The target is the phage portal protein from Aneurinibacillus.

Target sequence: MIILQPGFEGAVRSKLGVSQKELPDSEINTPFLVDRAEADVIRRVPEYATLTDPLDKLNLQDAVITYIAMMIAPSMVRRLKYKVKTIDVSWEKEKVDWEAFAARLRDEYEGLICELTGYDSPLVGRIDVEPRNTL

Starting binder: ELTEYLFVLFIQMKFDVSDVIEEVKDGDEDDGEELEELLEDIKEDLAFFLKYAGKFDEEIYEELRELFEEVAKENPPELEGIIELFEEVLEKS

Backbone model:
Amino acid sequence: MIILQPGFEGAVRSKLGVSQKELPDSEINTPFLVDRAEADVIRRVPEYATLTDPLDKLNLQDAVITYIAMMIAPSMVRRLKYKVKTIDVSWEKEKVDWEAFAARLRDEYEGLICELTGYDSPLVGRIDVEPRNTL
Amino acid sequence: ELTEYLFVLFIQMKFDVSDVIEEVKDGDEDDGEELEELLEDIKEDLAFFLKYAGKFDEEIYEELRELFEEVAKENPPELEGIIELFEEVLEKS
Repeated sequence: MIILQPGFEGAVRSKLGVSQKELPDSEINTPFLVDRAEADVIRRVPEYATLTDPLDKLNLQDAVITYIAMMIAPSMVRRLKYKVKTIDVSWEKEKVDWEAFAARLRDEYEGLICELTGYDSPLVGRIDVEPRNTL
Repeated sequence: ELTEYLFVLFIQMKFDVSDVIEEVKDGDEDDGEELEELLEDIKEDLAFFLKYAGKFDEEIYEELRELFEEVAKENPPELEGIIELFEEVLEKS
């Protein structure tokens, strides 16, 4: 692990709103998923190793965690269907549109990346205000 | 993009395979319909991979091969159809 800290699996479950029984650590902490998530964040934030602000470091970790949650979320539809036999009494689970939820996690991920790389923000031209500083 | 969709689909299939293997080992008397539903879901996932065979990046192809080897090692009769589909996907990749 390059960016993530031990114990990150709980944060992934928290973003998904699921328990350890529904999604154990061994299905989150796999090299295929972790390595890809960290690689994507590093590719998007090439200066990751030079961030010194504690908030930036937390946002960097949260970006990796959010990516992992975003990639797992579509799979929870089937996992919960077959692991939780009481579909008729799962009121909260029936209200969850996991595809829409995955899309919200993707928006959150992109927002975190944008915060971490905001030095080249395109919003300068969109806010109807000239650049406040030289770009 | 296609690569990202295939990555998500692989995660889904990996979870489904894990659930099928657990069901085969534990619930041999109880849940034939649930097993069949899981098997159909895996077959749908493999059909999607077959549709895009030869268009995978190397990382996804290697992960598919490793998952196939895991399934083939258990080799229960219930998984025979899935094993054949895995072989077809890997051969066309």

All structures and binding outcomes here are computed predictions, with no experiment behind them.

Consider E4->S/E22->R, both in the binder's first helix. Relative to the starting design, which serves as the first parent, predicted affinity is lowered. E4 lies against target M71 and forms a salt bridge with R106, whereas the short serine only grazes target R36. E22 pairs with target K83, while arginine puts a positive charge beside both K83 and R79. Either loss of charge pairing could be responsible.

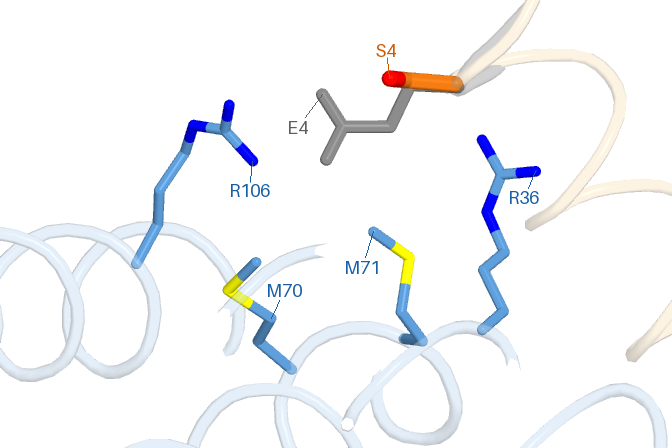
E4->S near target R36, M70, M71 and R106, with the old side chain in gray, the new one in orange and target residues in blue. In every panel, a dashed line is a polar contact in that particular model; the description keeps to bonds found in a majority of the models.

Think of I11->E, in the first helix, as a large downgrade to predicted binding. The parent's isoleucine rests on target M71, and the mutant cannot be placed on the target with confidence. A likely reason is the cost of burying a carboxylate against a nonpolar surface.

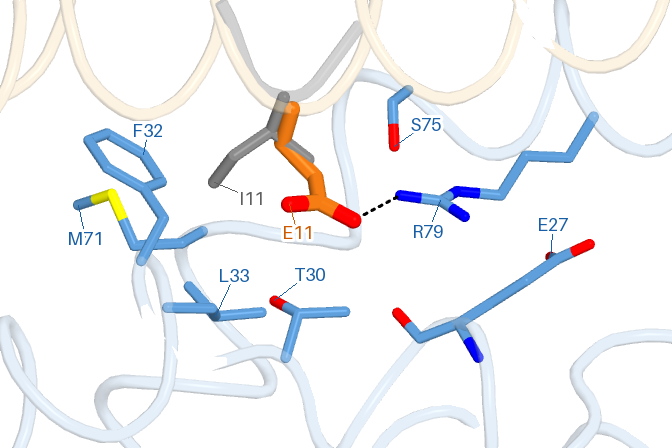
I11->E, with target residues including F32, L33 and M71.

According to the prediction, E59->Y in the third helix makes the binder no better or worse at holding the target. Glutamate touches target F32 and pairs with R36. Tyrosine gives up the salt bridge but stays on F32 and hydrogen-bonds to its backbone, while binder I11 and K14 also reach that ring. The gains may simply offset the loss, and the parent stays.

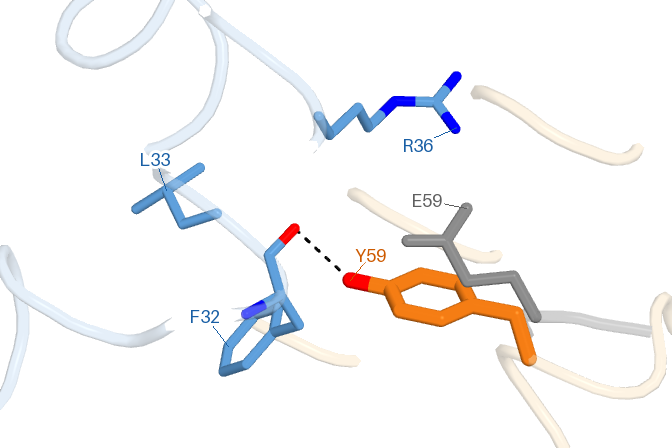
E59->Y beside target F32, L33 and R36.

With F7->R in place in the first helix, the binder is predicted to underperform the parent by a wide margin. F7 nestles among target F32, L33, R36 and M71, and the mutant has no reliable bound pose. Arginine probably fails on two counts, removing an aromatic ring from a largely hydrophobic patch and bringing like charge toward R36.

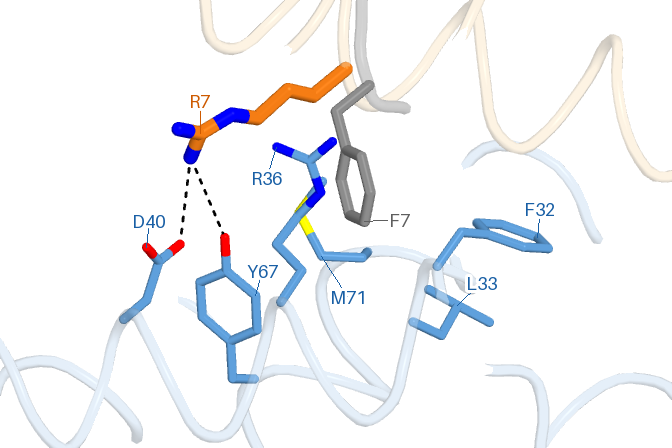
F7->R among target F32, L33, R36, D40, Y67 and M71.

With F15->W, modelled binding weakens sharply. In the parent, this first-helix phenylalanine fits against target L23, E27, I72, S75 and R79. No dependable placement emerges for the mutant. Aromatic character alone seems insufficient, and the larger indole may not fit the space.

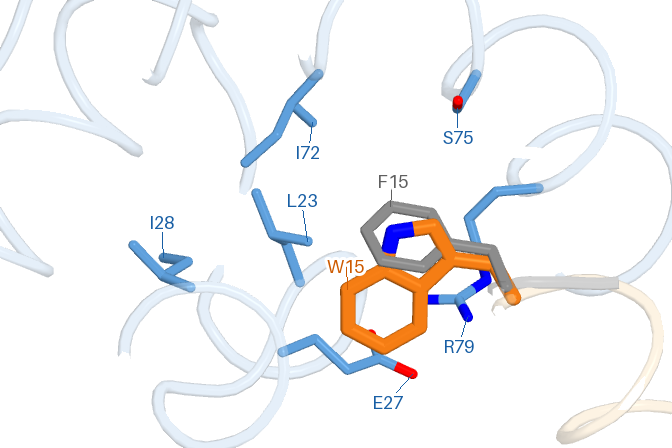
F15->W laid onto the parent's pose, with target L23, E27, I28, I72, S75 and R79.

Consider D19->E, further along the first helix. Relative to the parent, predicted affinity is raised. Aspartate forms a salt bridge with target R79, whereas the longer glutamate only brushes Y82, so the local contacts do not explain the gain. Elsewhere, binder F15 leaves target L23 and I72 and meets R78, and binder Q12 loses its backbone hydrogen bond to target S75. Binder E37 gains contact with target K81 and a backbone hydrogen bond to Y82. The benefit may come from this shift toward Y82. The mutant becomes the parent.

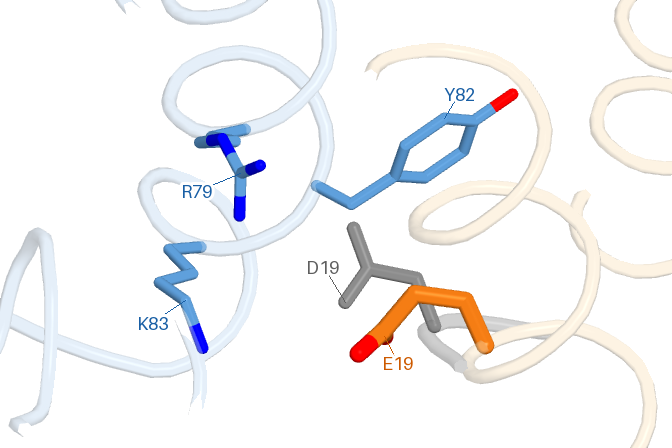
D19->E near target R79, Y82 and K83.

Think of Q12->D/E63->S, in the first and third helices, as a large downgrade to computed binding. Aspartate keeps glutamine's contacts with target S75 and R78 and adds a salt bridge to R78. Serine scarcely reaches target F32, on which E63 rests, and binder E37 loses its hold on target K81 and Y82. These losses may outweigh the new charge pair, but the mutant does not separate the two substitutions.

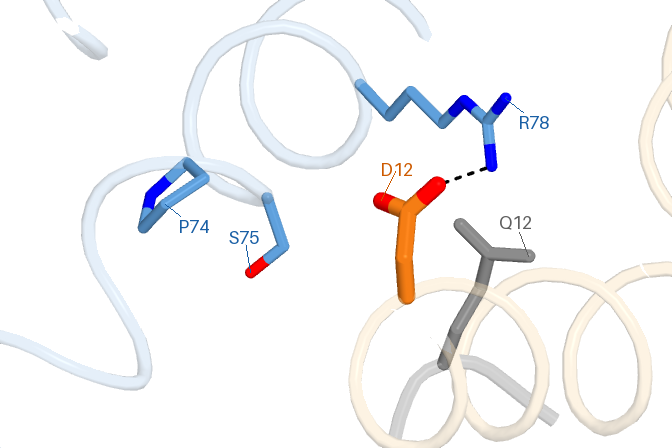
Q12->D beside target P74, S75 and R78.

According to the prediction, D45->I in the second helix makes the binder worse at holding the target. Aspartate pairs with target R78, while isoleucine finds no lasting partner. Binder E37 also loses its contact with target K81 and its backbone hydrogen bond to Y82, and binder D41 loses a salt bridge to K81. Removing the acid appears to loosen this whole stretch of helix from the target.

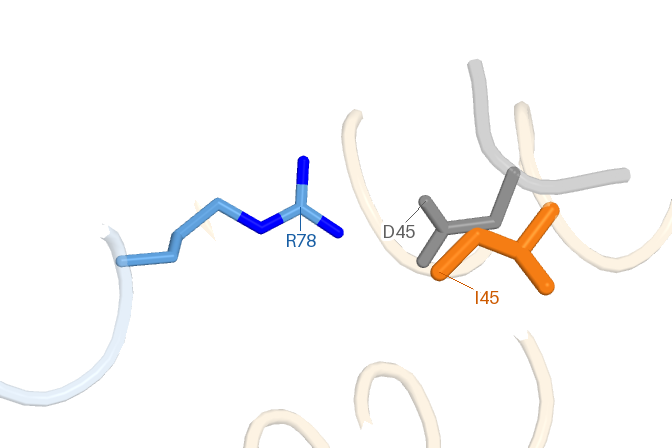
D45->I and target R78.

With E34->I in place in the second helix, the binder is expected to match the parent. Both side chains lie against target Y82, which suggests that a branched hydrocarbon serves about as well here as glutamate's methylene groups. The substitution is not kept.

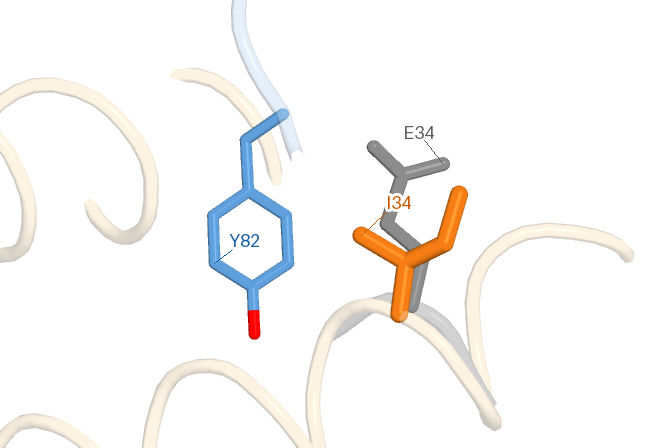
E34->I and target Y82.

With D16->L in the first helix, predicted binding improves. Aspartate touches target R78 and pairs with its charge. Leucine keeps the contact and also reaches target Y82, although binder D45 loses its own salt bridge to R78. Nonpolar packing against the arginine's stem and the tyrosine ring plausibly repays more than the lost charge pairs. L16 is carried forward with E19.

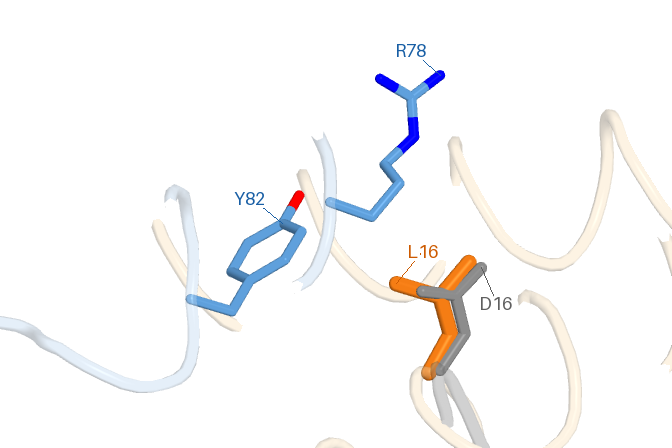
D16->L beside target R78 and Y82.

Consider D31->Y, in a binder loop. Relative to the parent, predicted affinity is neither raised nor lowered. Neither residue makes a persistent contact with the target, so the added ring apparently has nothing to work on. The parent is unchanged.

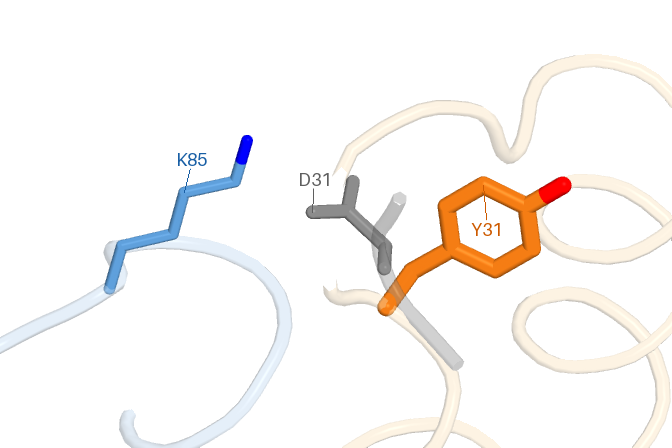
D31->Y and target K85.

Think of Q12->D/E62->K as an upgrade to predicted binding. D12 again keeps the contacts with target S75 and R78 and adds a salt bridge to R78, and binder D45 regains its pairing with that arginine. Position 62, in the third helix, has no stable target contact before or after. The contacts point toward D12, though an indirect effect of K62 cannot be excluded. The earlier D12 mutant carries S63 and lacks both L16 and K62, so context probably accounts for the opposite result. Both substitutions enter the parent.

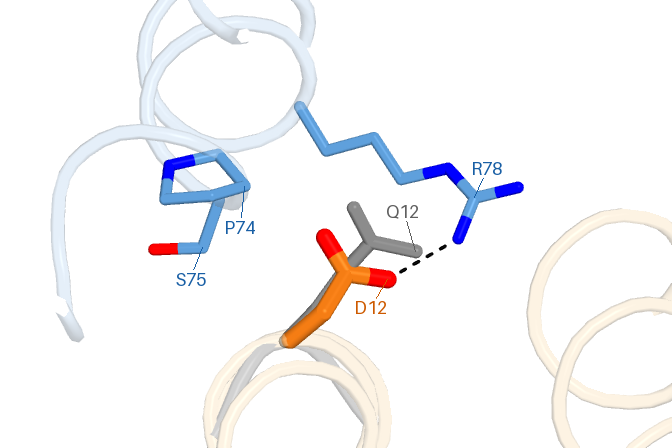
Q12->D with target P74, S75 and R78.

According to the prediction, E4->W/E37->L makes the binder worse at holding the target. Tryptophan spreads over target M70, M71 and R106 but cannot replace glutamate's salt bridge to R106. In the second helix, leucine preserves both the packing and the backbone hydrogen bond that E37 makes with target Y82. The lost charge pair at binder position 4 is the likelier cause, although it is not tested alone.

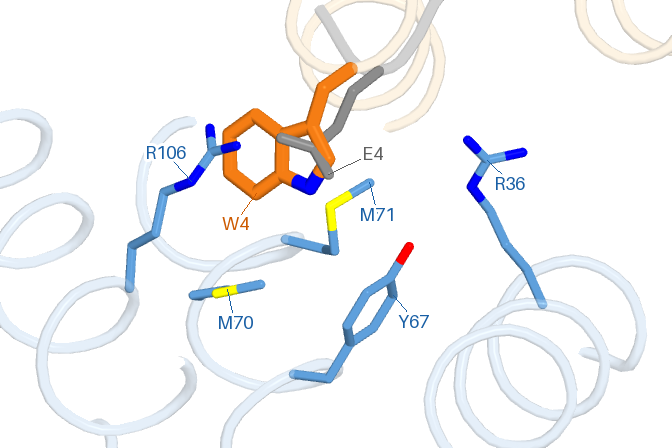
E4->W among target R36, Y67, M70, M71 and R106.

With E4->R/F10->W in place in the first helix, the modelled binder appears to underperform the parent. Arginine still touches target M71 but turns the attraction to R106 into a meeting of like charges. Tryptophan sits on target F32, as F10 does, and binder D57 gains a salt bridge to target R36. Charge reversal is a plausible cause, consistent with the other mutants that remove E4, though the bulkier W10 may contribute.

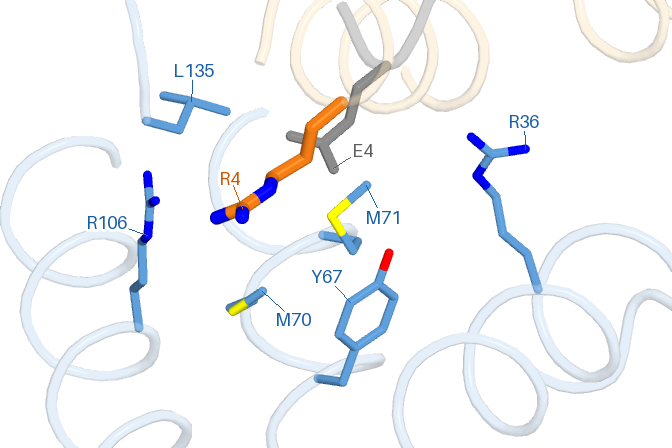
E4->R, with target residues including M70, M71 and R106.

With S93->A, computed binding holds steady. This is the binder's C-terminal residue, and neither serine nor alanine engages the target, so the hydroxyl presumably matters little to the interface. The parent keeps S93.

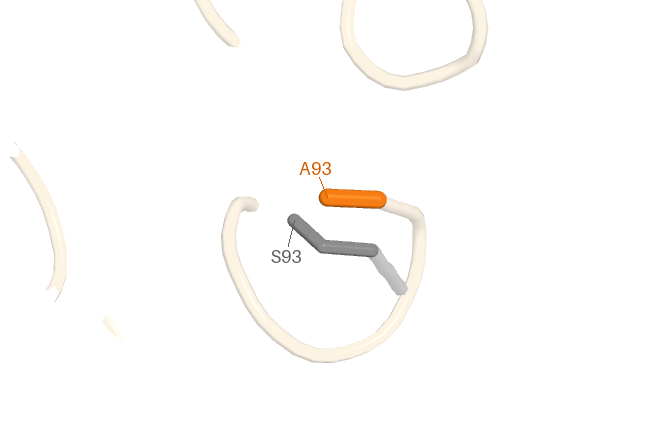
S93->A, with no target residue close enough to be drawn.

Consider E37->M, in the second helix. Predicted affinity is about level with that of the parent, which stays. Methionine lies against target Y82 and retains the backbone hydrogen bond to it, just as glutamate does. The negative charge seems dispensable here.

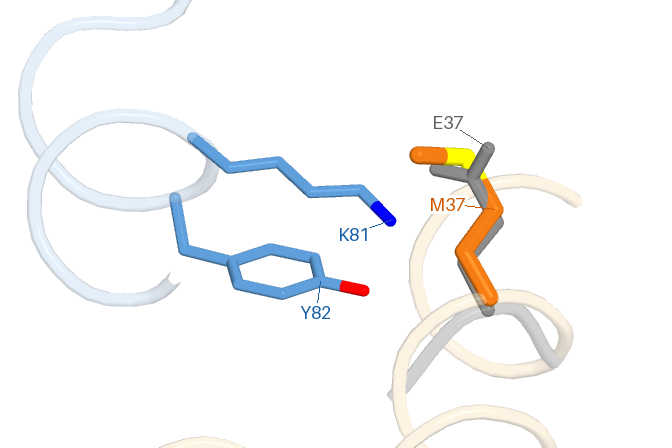
E37->M beside target K81 and Y82.

Think of E37->H as a neutral substitution for predicted binding. Histidine also preserves the packing and backbone hydrogen bond with target Y82. A main-chain interaction can survive very different side chains, which would explain the tolerance at this position. E37 remains in the parent.

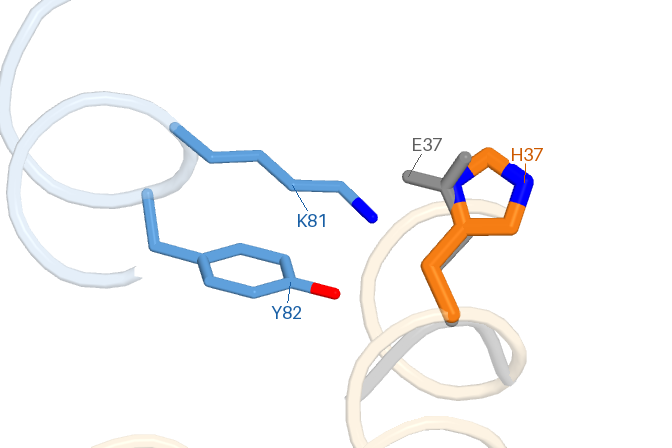
E37->H beside target K81 and Y82.

According to the prediction, F15->D makes the binder far worse at holding the target. In the current parent, F15 is surrounded by target R78, R79, Y82 and K83, and the mutant yields no trustworthy bound arrangement. An acid might seem suited to such basic neighbours, but their long aliphatic stems and the tyrosine ring probably call for a broad nonpolar partner.

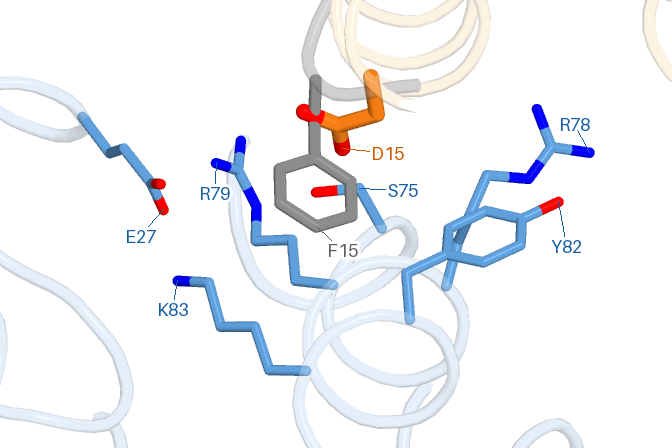
F15->D among target E27, S75, R78, R79, Y82 and K83.

With E1->V in place at its N-terminus, the binder is predicted to fall short of the parent. Glutamate makes only glancing contact with target R36, and valine has no consistent partner. A loose electrostatic attraction may be lost, but such sparse contacts do not really explain the result.

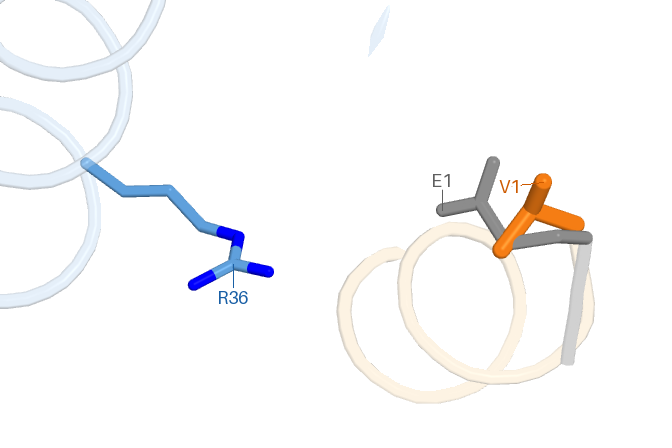
E1->V and target R36.

The best design overall carries Q12->D/D16->L/D19->E/E62->K. It is predicted to bind far better than the starting design, and its interface is modelled with confidence.

Final binder: ELTEYLFVLFIDMKFLVSEVIEEVKDGDEDDGEELEELLEDIKEDLAFFLKYAGKFDEEIYKELRELFEEVAKENPPELEGIIELFEEVLEKS

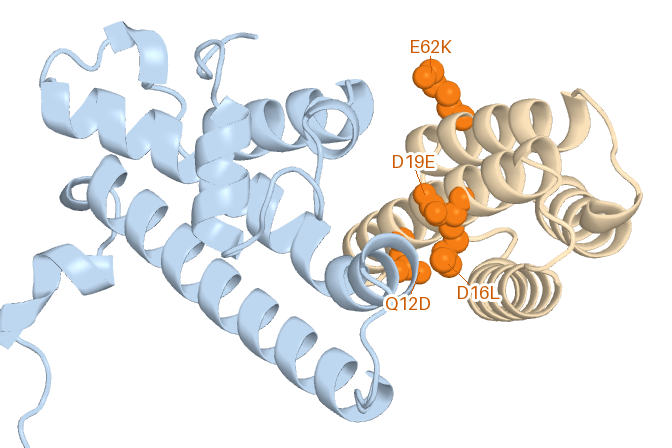
The whole final complex, with the target in pale blue, the binder in pale orange and the side chains that differ from the start as orange spheres.

Against this target, the predictions favor a first helix with a closely fitted hydrophobic face. Binder F7, V8, F10 and I11 cover the patch formed by target F32, L33, M71 and P74. Further along, binder F15 and L16 lie against target R78 and Y82, with F15 also reaching R79 and K83. Phenylalanine is favored at position 15 over both tryptophan and aspartate, and leucine at position 16 over aspartate.

Around that face, the predictions favor acids opposite the target's basic residues. Binder D12, D41, E44 and D45 gather around target R78, and D41 also pairs with target K81. Binder E4 pairs with target R106, and binder E19, preferred to the shorter aspartate, ends up paired with target K83. The second helix also holds target Y82 through binder positions 34, 37, 38 and 41. There is some freedom here, since position 34 accepts isoleucine and position 37 accepts methionine or histidine, though without predicted gain.

The predictions argue most strongly against charged residues at binder positions 7, 11 and 15, and against a larger ring at 15. They also disfavor trading the acids at positions 1 and 45 for hydrophobic side chains. Keeping binder E4 and E63, the latter resting on target F32, looks prudent as well, although that evidence comes only from double mutants.